# Mutational analysis of a nanobody designed against an HPt domain-containing protein

The target was an HPt domain-containing protein from Prolixibacteraceae, with the sequence: MDNTFQHIDPSQIETLAGGDKEFIKEMAEIFLEQIEEFVTNMGSFLQEKNWEKLAREAHTAKSSAMTFGMDDTGNLLKKIQLECEANNLDDVPGMVEDAISQLQAASPEVQELL

The starting nanobody, numbered sequentially rather than by an antibody scheme, was: DVQLVESGGGLVQAGGSLRLSCAASGFTFDNYYDYWGRQAPGKGREWVSGIIELFGAKAYASSVKGRFTISRDNAKNTLYLQMNNLKPEDTALYYCARQDLGTPDRDTYWGQGTQVTVSS

Modelled complex:
Amino acid sequence: MDNTFQHIDPSQIETLAGGDKEFIKEMAEIFLEQIEEFVTNMGSFLQEKNWEKLAREAHTAKSSAMTFGMDDTGNLLKKIQLECEANNLDDVPGMVEDAISQLQAASPEVQELL
Amino acid sequence: DVQLVESGGGLVQAGGSLRLSCAASGFTFDNYYDYWGRQAPGKGREWVSGIIELFGAKAYASSVKGRFTISRDNAKNTLYLQMNNLKPEDTALYYCARQDLGTPDRDTYWGQGTQVTVSS
């Protein structure tokens, strides 16, 4: 790797399948689609104040992000989930905006795995 | 305690079929990468096929694509590998594994394996 990755860690994916590039490409294609869905859905659930759905979406996004080695983003998504579940909502909008930004910044890096 | 138990291995003639099962129990995390690997005598481990529920993704090693099919029955907590048109080079210990995708630790849990022997 040439140190272009600021958000993902490709070594996490490579360990999963023993470096099988075809599997990595398939996962990357799906993750790119999921990023668009996570961004859209979290934005919508925040606007609707649907904290239950936002927590569930953040939980799913965390798992996907961590698969690609996005640990800081994953920790933020976990915090969004827990704060929604505990009804501690003051910081949730700012955290969702940050998580969306981090997910979107990862997309060009994920594309390099294709 | 978490457990993965393989079954369905055996001796089969070339061209035949087997279905492997991997029964999972005791797992509490909900985002998994499930896969089959194999290890032939005197060789390193080879990834065969994987499935990620959250991604809806299935993948196959080129050596088995078109012949093997991975699937999962969530009601039975069981992972399957349908192996068709078996060849002597498919002879190996087949094992299933489950990796936690929801933590940075990427903890991986292994079964003990089930032997597949393909005679010519």

All structures and binding effects were predicted by a model, and experiments might show otherwise.

Round 1. Phe55Leu shrank a binder CDR2 residue whose ring lay against target Ile30, Phe31, Ser64, Thr67 and Phe68. The predicted verdict was reduced binding, so the starting design remained the parent. Leucine only grazed the site and no longer reached target Phe31 or Phe68. This largely hydrophobic pocket between helices probably needed the size and flat face of an aromatic ring.

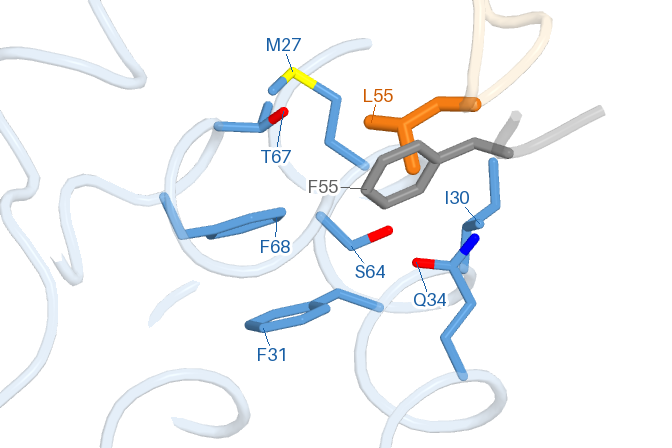
Phe55Leu near target Ile30, Phe31, Thr67 and Phe68, with the old side chain in gray, the new one in orange and target residues in blue. In every panel, a dashed line is a polar contact in that particular model; only those that persist from model to model count as bonds in the text.

Round 2. Gln99Met replaced a CDR3 glutamine that lightly touched target Leu16. Per the model, the mutation probably enhanced recognition of the target, and it was carried forward. Methionine touched Leu16 just as lightly, but binder Ala59 now met target Ala17, and the backbone of binder Tyr60 hydrogen-bonded to target Asp20. The benefit may therefore have been indirect, arising from how the nanobody was seated.

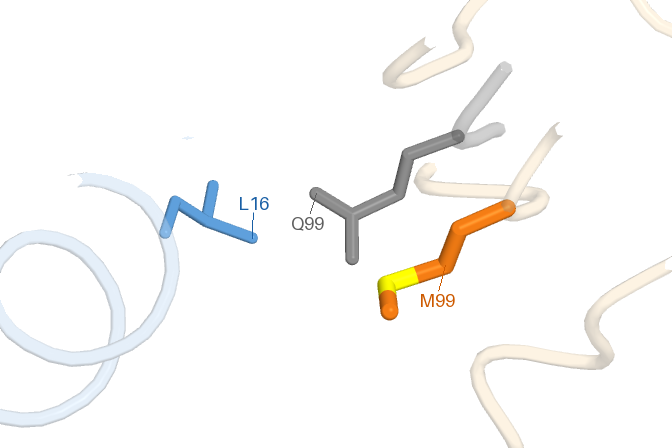
Gln99Met beside target Leu16.

Round 3. Ala57His enlarged a CDR2 residue that rested on target Phe23. As for binding, the mutation was predicted to hurt it severely, and it was discarded. The variant could not be placed reliably on the target. One plausible reading is that an imidazole ring did not fit where a methyl group had sat close to the target helix.

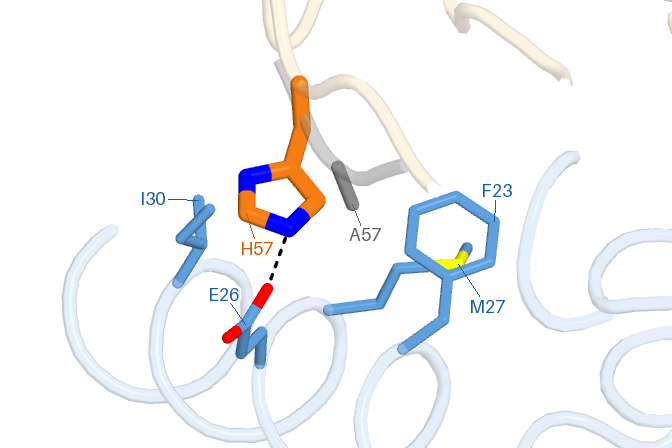
Ala57His with target Phe23, Glu26, Met27 and Ile30.

Round 4. Asn31Thr+Ile52Asn altered a CDR1 asparagine that hydrogen-bonded to target Thr67 and the Ser63 backbone, and a CDR2 isoleucine that contacted target Phe23 and Met27. Computationally, this variant bound very unfavorably compared with the parent, which was retained. Binder Thr31 touched Ser63 without those bonds, while Asn52 lost the hydrophobic contacts and merely brushed Thr67. An amide probably suited the nonpolar patch poorly, although neither mutation was tested alone.

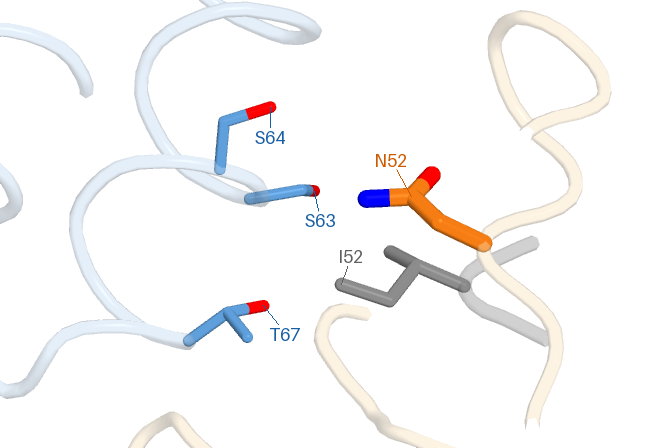
Ile52Asn with target Ser63, Ser64 and Thr67, the parent binder superimposed on the new pose.

Round 5. Leu101Ile moved the branch point of a CDR3 side chain that lay against target Leu16. Carrying it, the binder was essentially unchanged in predicted binding, and the parent stood. Isoleucine contacted target Thr67 instead, suggesting that one modest contact had been traded for another of similar worth.

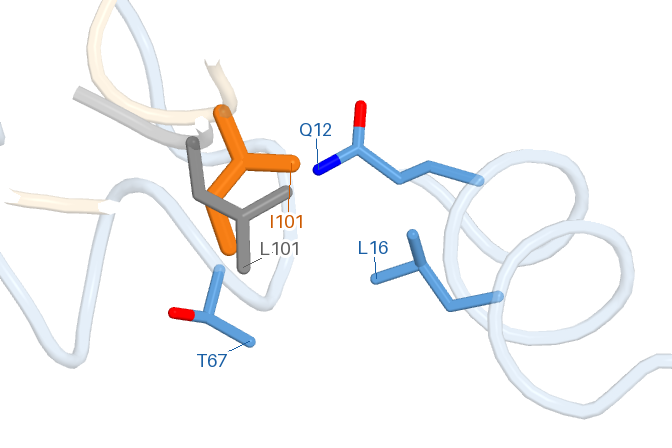
Leu101Ile among target Gln12, Leu16 and Thr67.

Round 6. Tyr33Pro+Gly56Leu replaced a CDR1 tyrosine that touched target Leu16 and hydrogen-bonded to its backbone, along with a CDR2 glycine that had no persistent contact. With the binder so modified, its computed affinity fell, and the pair was dropped. Binder Pro33 still touched Leu16 but lacked the bond, and Leu56 scarcely reached target Ile30. Binder Asp30 and Asn31 also lost bonds to target His59 and Ser63, respectively. Either adding proline or removing glycine could have distorted a loop.

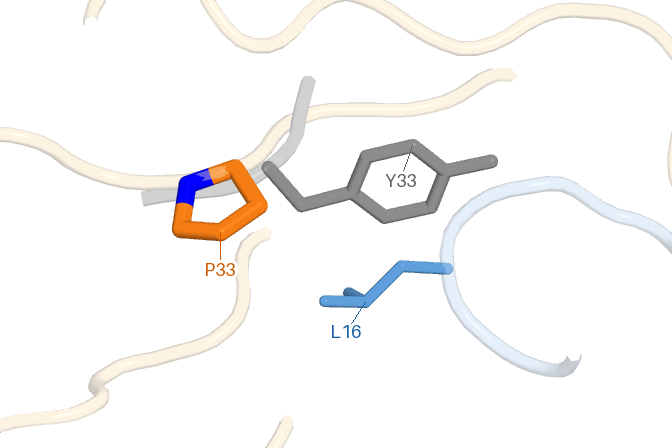
Tyr33Pro beside target Leu16.

Round 7. Tyr33Arg+Leu54Ile changed the same tyrosine at target Leu16, together with a CDR2 leucine lying on target Ser63 and Ser64. The model's verdict was greatly reduced binding, and neither mutation was kept. No dependable bound arrangement emerged. A charge beside Leu16 or a β-branched residue against the serines might have been responsible, but their effects could not be separated.

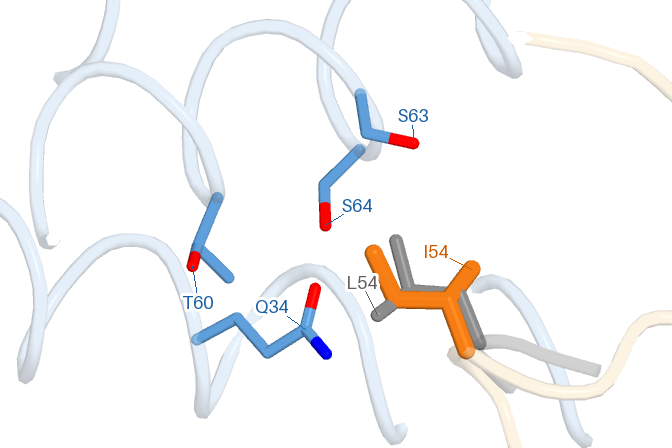
Leu54Ile with target Gln34, Thr60, Ser63 and Ser64.

Round 8. Lys58Asn shortened and neutralized a CDR2 residue in marginal contact with target Asp20, Phe23 and Glu26. According to the model, it probably impaired recognition, so lysine stayed. Asparagine kept only a faint contact with Phe23. Lysine may have been attracted to the acidic Asp20 and Glu26, an effect that requires no close packing.

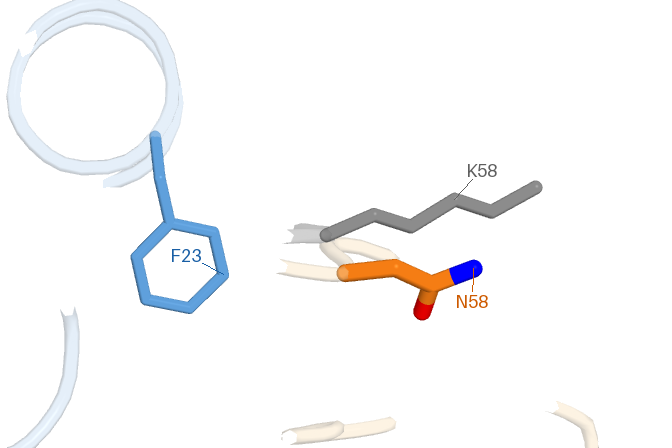
Lys58Asn beside target Phe23.

Round 9. Asn31Ala+Ala59Lys removed the CDR1 amide that bonded to target Ser63 and Thr67, and lengthened a CDR2 residue touching target Ala17, Asp20 and Phe23. Turning to binding, the pair was predicted to help, and the variant became the parent. Binder Ala31 still touched Ser63, while Lys59 kept the alanine's contacts and added a hydrogen bond to the Ala17 backbone. Binder Phe29 engaged target His59 and Thr60, as binder Asp30 lost its bond to that histidine. Either the lysine's bond or the rearranged CDR1 could have contributed.

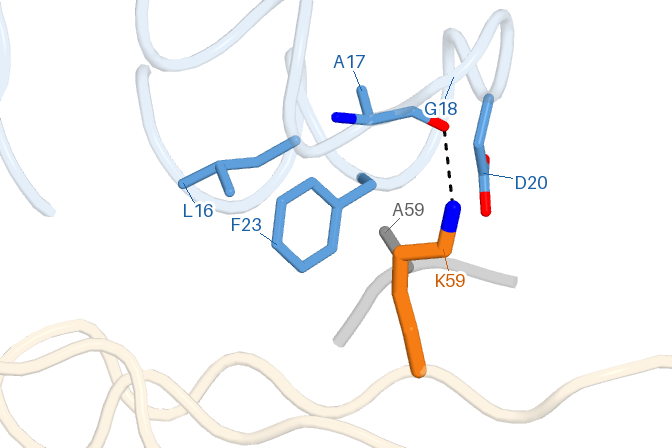
Ala59Lys with target Leu16, Ala17, Gly18, Asp20 and Phe23.

Round 10. Phe29Arg+Phe55Glu put charges in place of the binder rings at target His59 and Thr60 and in the pocket around target Phe31 and Phe68. In the computation, the variant bound far less favorably than the parent and was set aside. Its position on the target was uncertain. Burying glutamate in a hydrophobic pocket was probably costly, in keeping with round 1, though the arginine may have added to the loss.

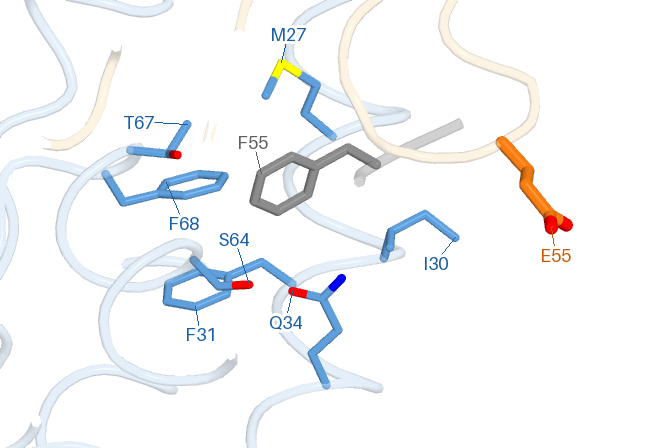
Phe55Glu near target Met27, Ile30, Phe31 and Phe68, the variant superimposed on the parent's pose.

Round 11. Leu101Ile was tried again in the current parent, where the leucine contacted target Gln12, Leu16 and Thr67. Carrying it this time, the binder was strongly impaired in predicted binding, and leucine was retained. Isoleucine lost the Gln12 contact, and binder Phe29 and Asp30 lost hydrogen bonds to target His59 and Ser63, respectively. The contrast with round 5 suggested that tolerance of this branching depended on the rest of the interface.

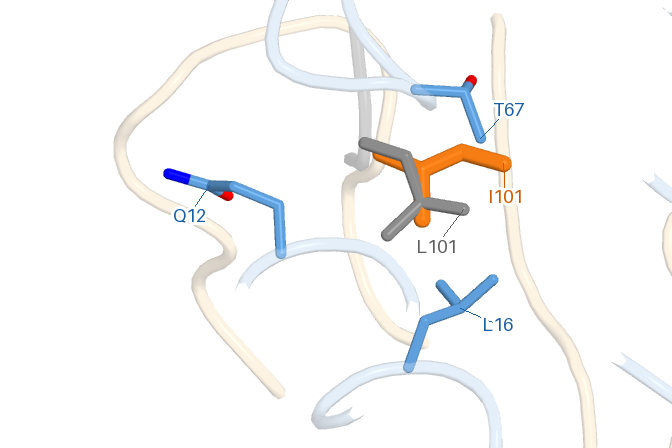
Leu101Ile with target Gln12, Leu16 and Thr67.

Round 12. Lys58Gln neutralized the CDR2 lysine, which now only skimmed target Phe23. Through this mutation, modelled affinity fell sharply, and the parent was kept. Glutamine lightly touched target Phe23 and Glu26, while binder Phe29 lost part of its hold and binder Leu101 left target Gln12. Both neutral amides had thus fared poorly here, which pointed to a role for the positive charge.

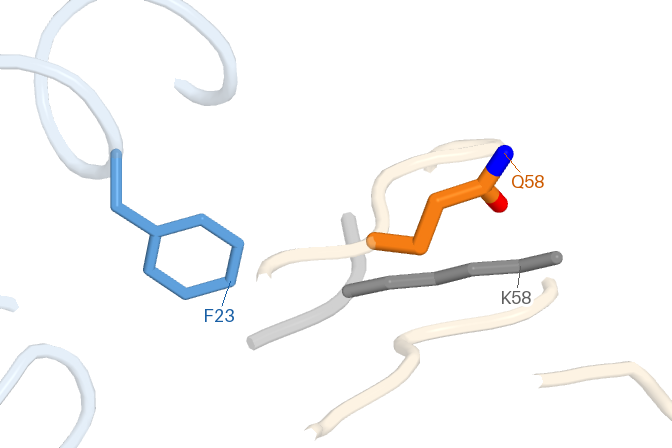
Lys58Gln beside target Phe23.

Round 13. Ile52Val trimmed the CDR2 side chain that lay against target Phe23 and Met27. The computed verdict was roughly unchanged binding, and the mutation was not adopted. Valine held Met27 but no longer reached Phe23. Taken cautiously with round 4, this suggested that nonpolar character mattered more here than exact size.

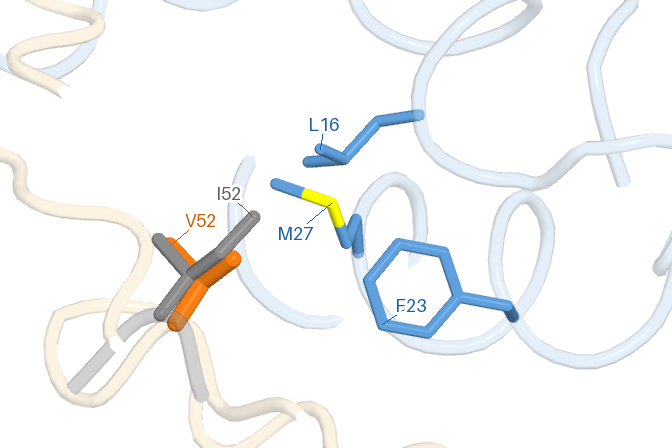
Ile52Val with target Leu16, Phe23 and Met27.

Round 14. Lys59Ala reverted the binder lysine that bonded to the target Ala17 backbone and also touched Asp20 and Phe23. Per the model, recognition was probably much impaired, and the reversion was rejected. Alanine kept the packing without the bond, and binder Phe29 left target His59 and Thr60, although binder Tyr33 and Trp47 gained contacts. Since Ala31 was still present, the gain in round 9 appeared to have depended on the change at position 59.

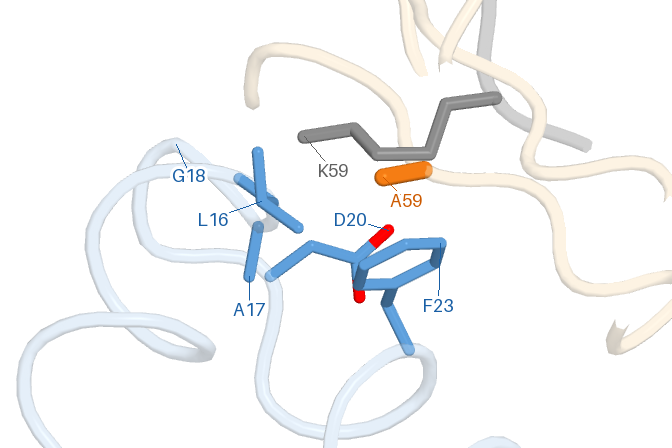
Lys59Ala near target Ala17, Gly18, Asp20 and Phe23.

Round 15. Gly102Leu added a side chain to a CDR3 residue whose backbone hydrogen-bonded to target Lys62. As to its effect, the mutation was predicted to hurt binding greatly, and glycine stayed. Leucine reached target Met66, but the Lys62 bond disappeared, as did the contacts of binder Phe29. Glycine probably allowed a close approach or backbone conformation that leucine could not match.

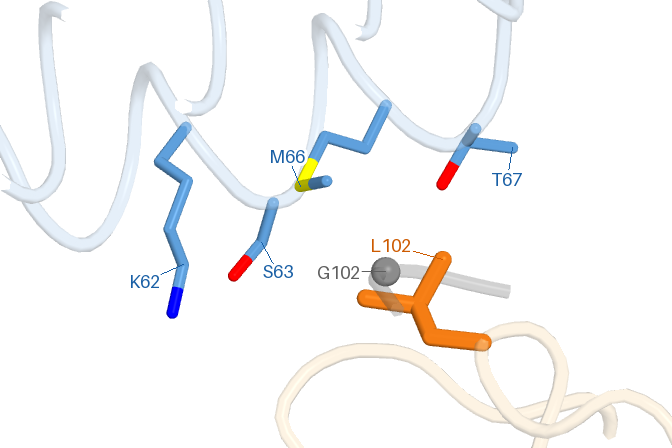
Gly102Leu with target Lys62, Ser63, Met66 and Thr67.

Round 16. Arg106Val replaced a CDR3 arginine that lay along target Gln12 and hydrogen-bonded to it. Computationally, the variant bound much less favorably than the parent and was discarded. Valine made only glancing contact with Gln12. A short nonpolar side chain presumably lacked the reach and hydrogen-bond donors for this polar edge, as well as a charge to complement nearby target Asp71.

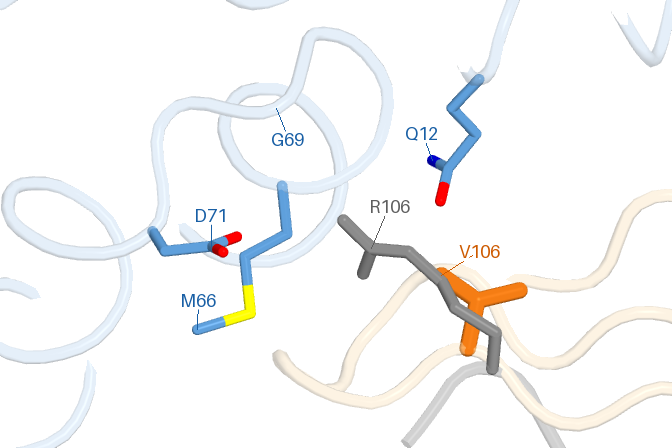
Arg106Val with target Gln12, Met66, Gly69 and Asp71.

Round 17. Lys59Gly removed the binder side chain that bonded to target Ala17 and lay against Asp20 and Phe23. Carrying it, the binder was improved in predicted binding relative to the parent, and the mutation was kept. Glycine hardly touched Asp20 and Phe23. Binder Asp30 replaced Phe29 at target His59, and binder Tyr33 regained its bond to the target Leu16 backbone. Local contacts did not explain why both glycine and lysine outperformed alanine. They may have favored different seatings, one through added room or flexibility and the other through a hydrogen bond.

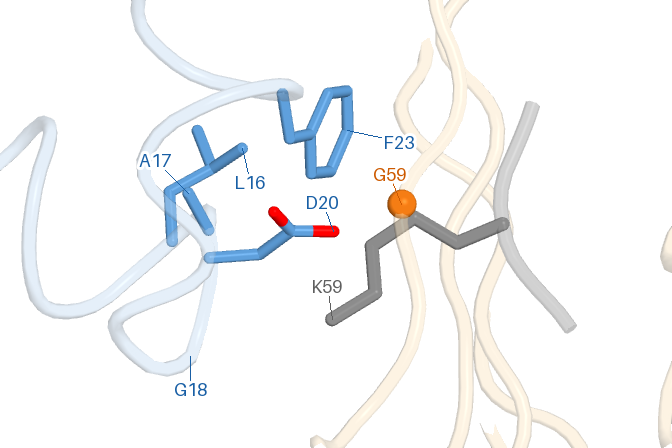
Lys59Gly near target Leu16, Ala17, Asp20 and Phe23.

The best design overall was that of round 17, carrying Asn31Ala+Ala59Gly+Gln99Met relative to the start. It was predicted to bind far better than the starting nanobody, with a confidently modelled interface, and its sequence was: DVQLVESGGGLVQAGGSLRLSCAASGFTFDAYYDYWGRQAPGKGREWVSGIIELFGAKGYASSVKGRFTISRDNAKNTLYLQMNNLKPEDTALYYCARMDLGTPDRDTYWGQGTQVTVSS

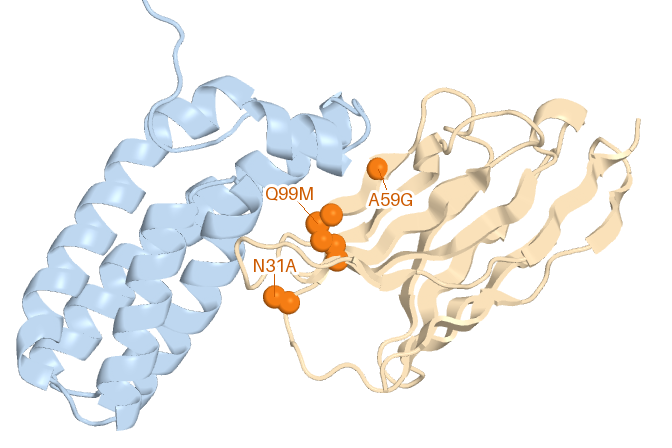
The final complex, with the target in pale blue, the binder in pale orange and side chains that differ from the start as orange spheres.

The predictions favored a binder with a hydrophobic CDR2 at the center of its interface. An aromatic Phe55 filled the pocket lined by target Met27, Ile30, Phe31 and Phe68, while binder Leu54 covered target Ser63 and Ser64. Binder position 52 accepted isoleucine or valine against target Met27, and position 57 did better with a small alanine against target Phe23. Framework Trp47 extended the packing across target Ala17, Gly18, Asp20 and Phe23.

Around this center, the favored design made polar contacts from binder Asp30 to target His59, from binder Tyr33 to the target Leu16 backbone, and from binder Tyr60 and Lys65 to target Asp20. The long, positive Arg106 of the binder reached target Gln12 and Asp71. The model also preferred lysine at binder position 58, glycine at 59 and 102, and methionine at 99, despite their limited side-chain contact. Leucine was the safer choice at 101, and alanine at 31 was compatible but of unproven benefit.

The predictions argued against a smaller side chain at binder position 55, bulk at 57 or 102, and loss of the positive residues at 58 or 106. Polar or charged residues at 52 or 55 and replacement of Tyr33 also appeared unfavorable, although that evidence came only from paired mutations.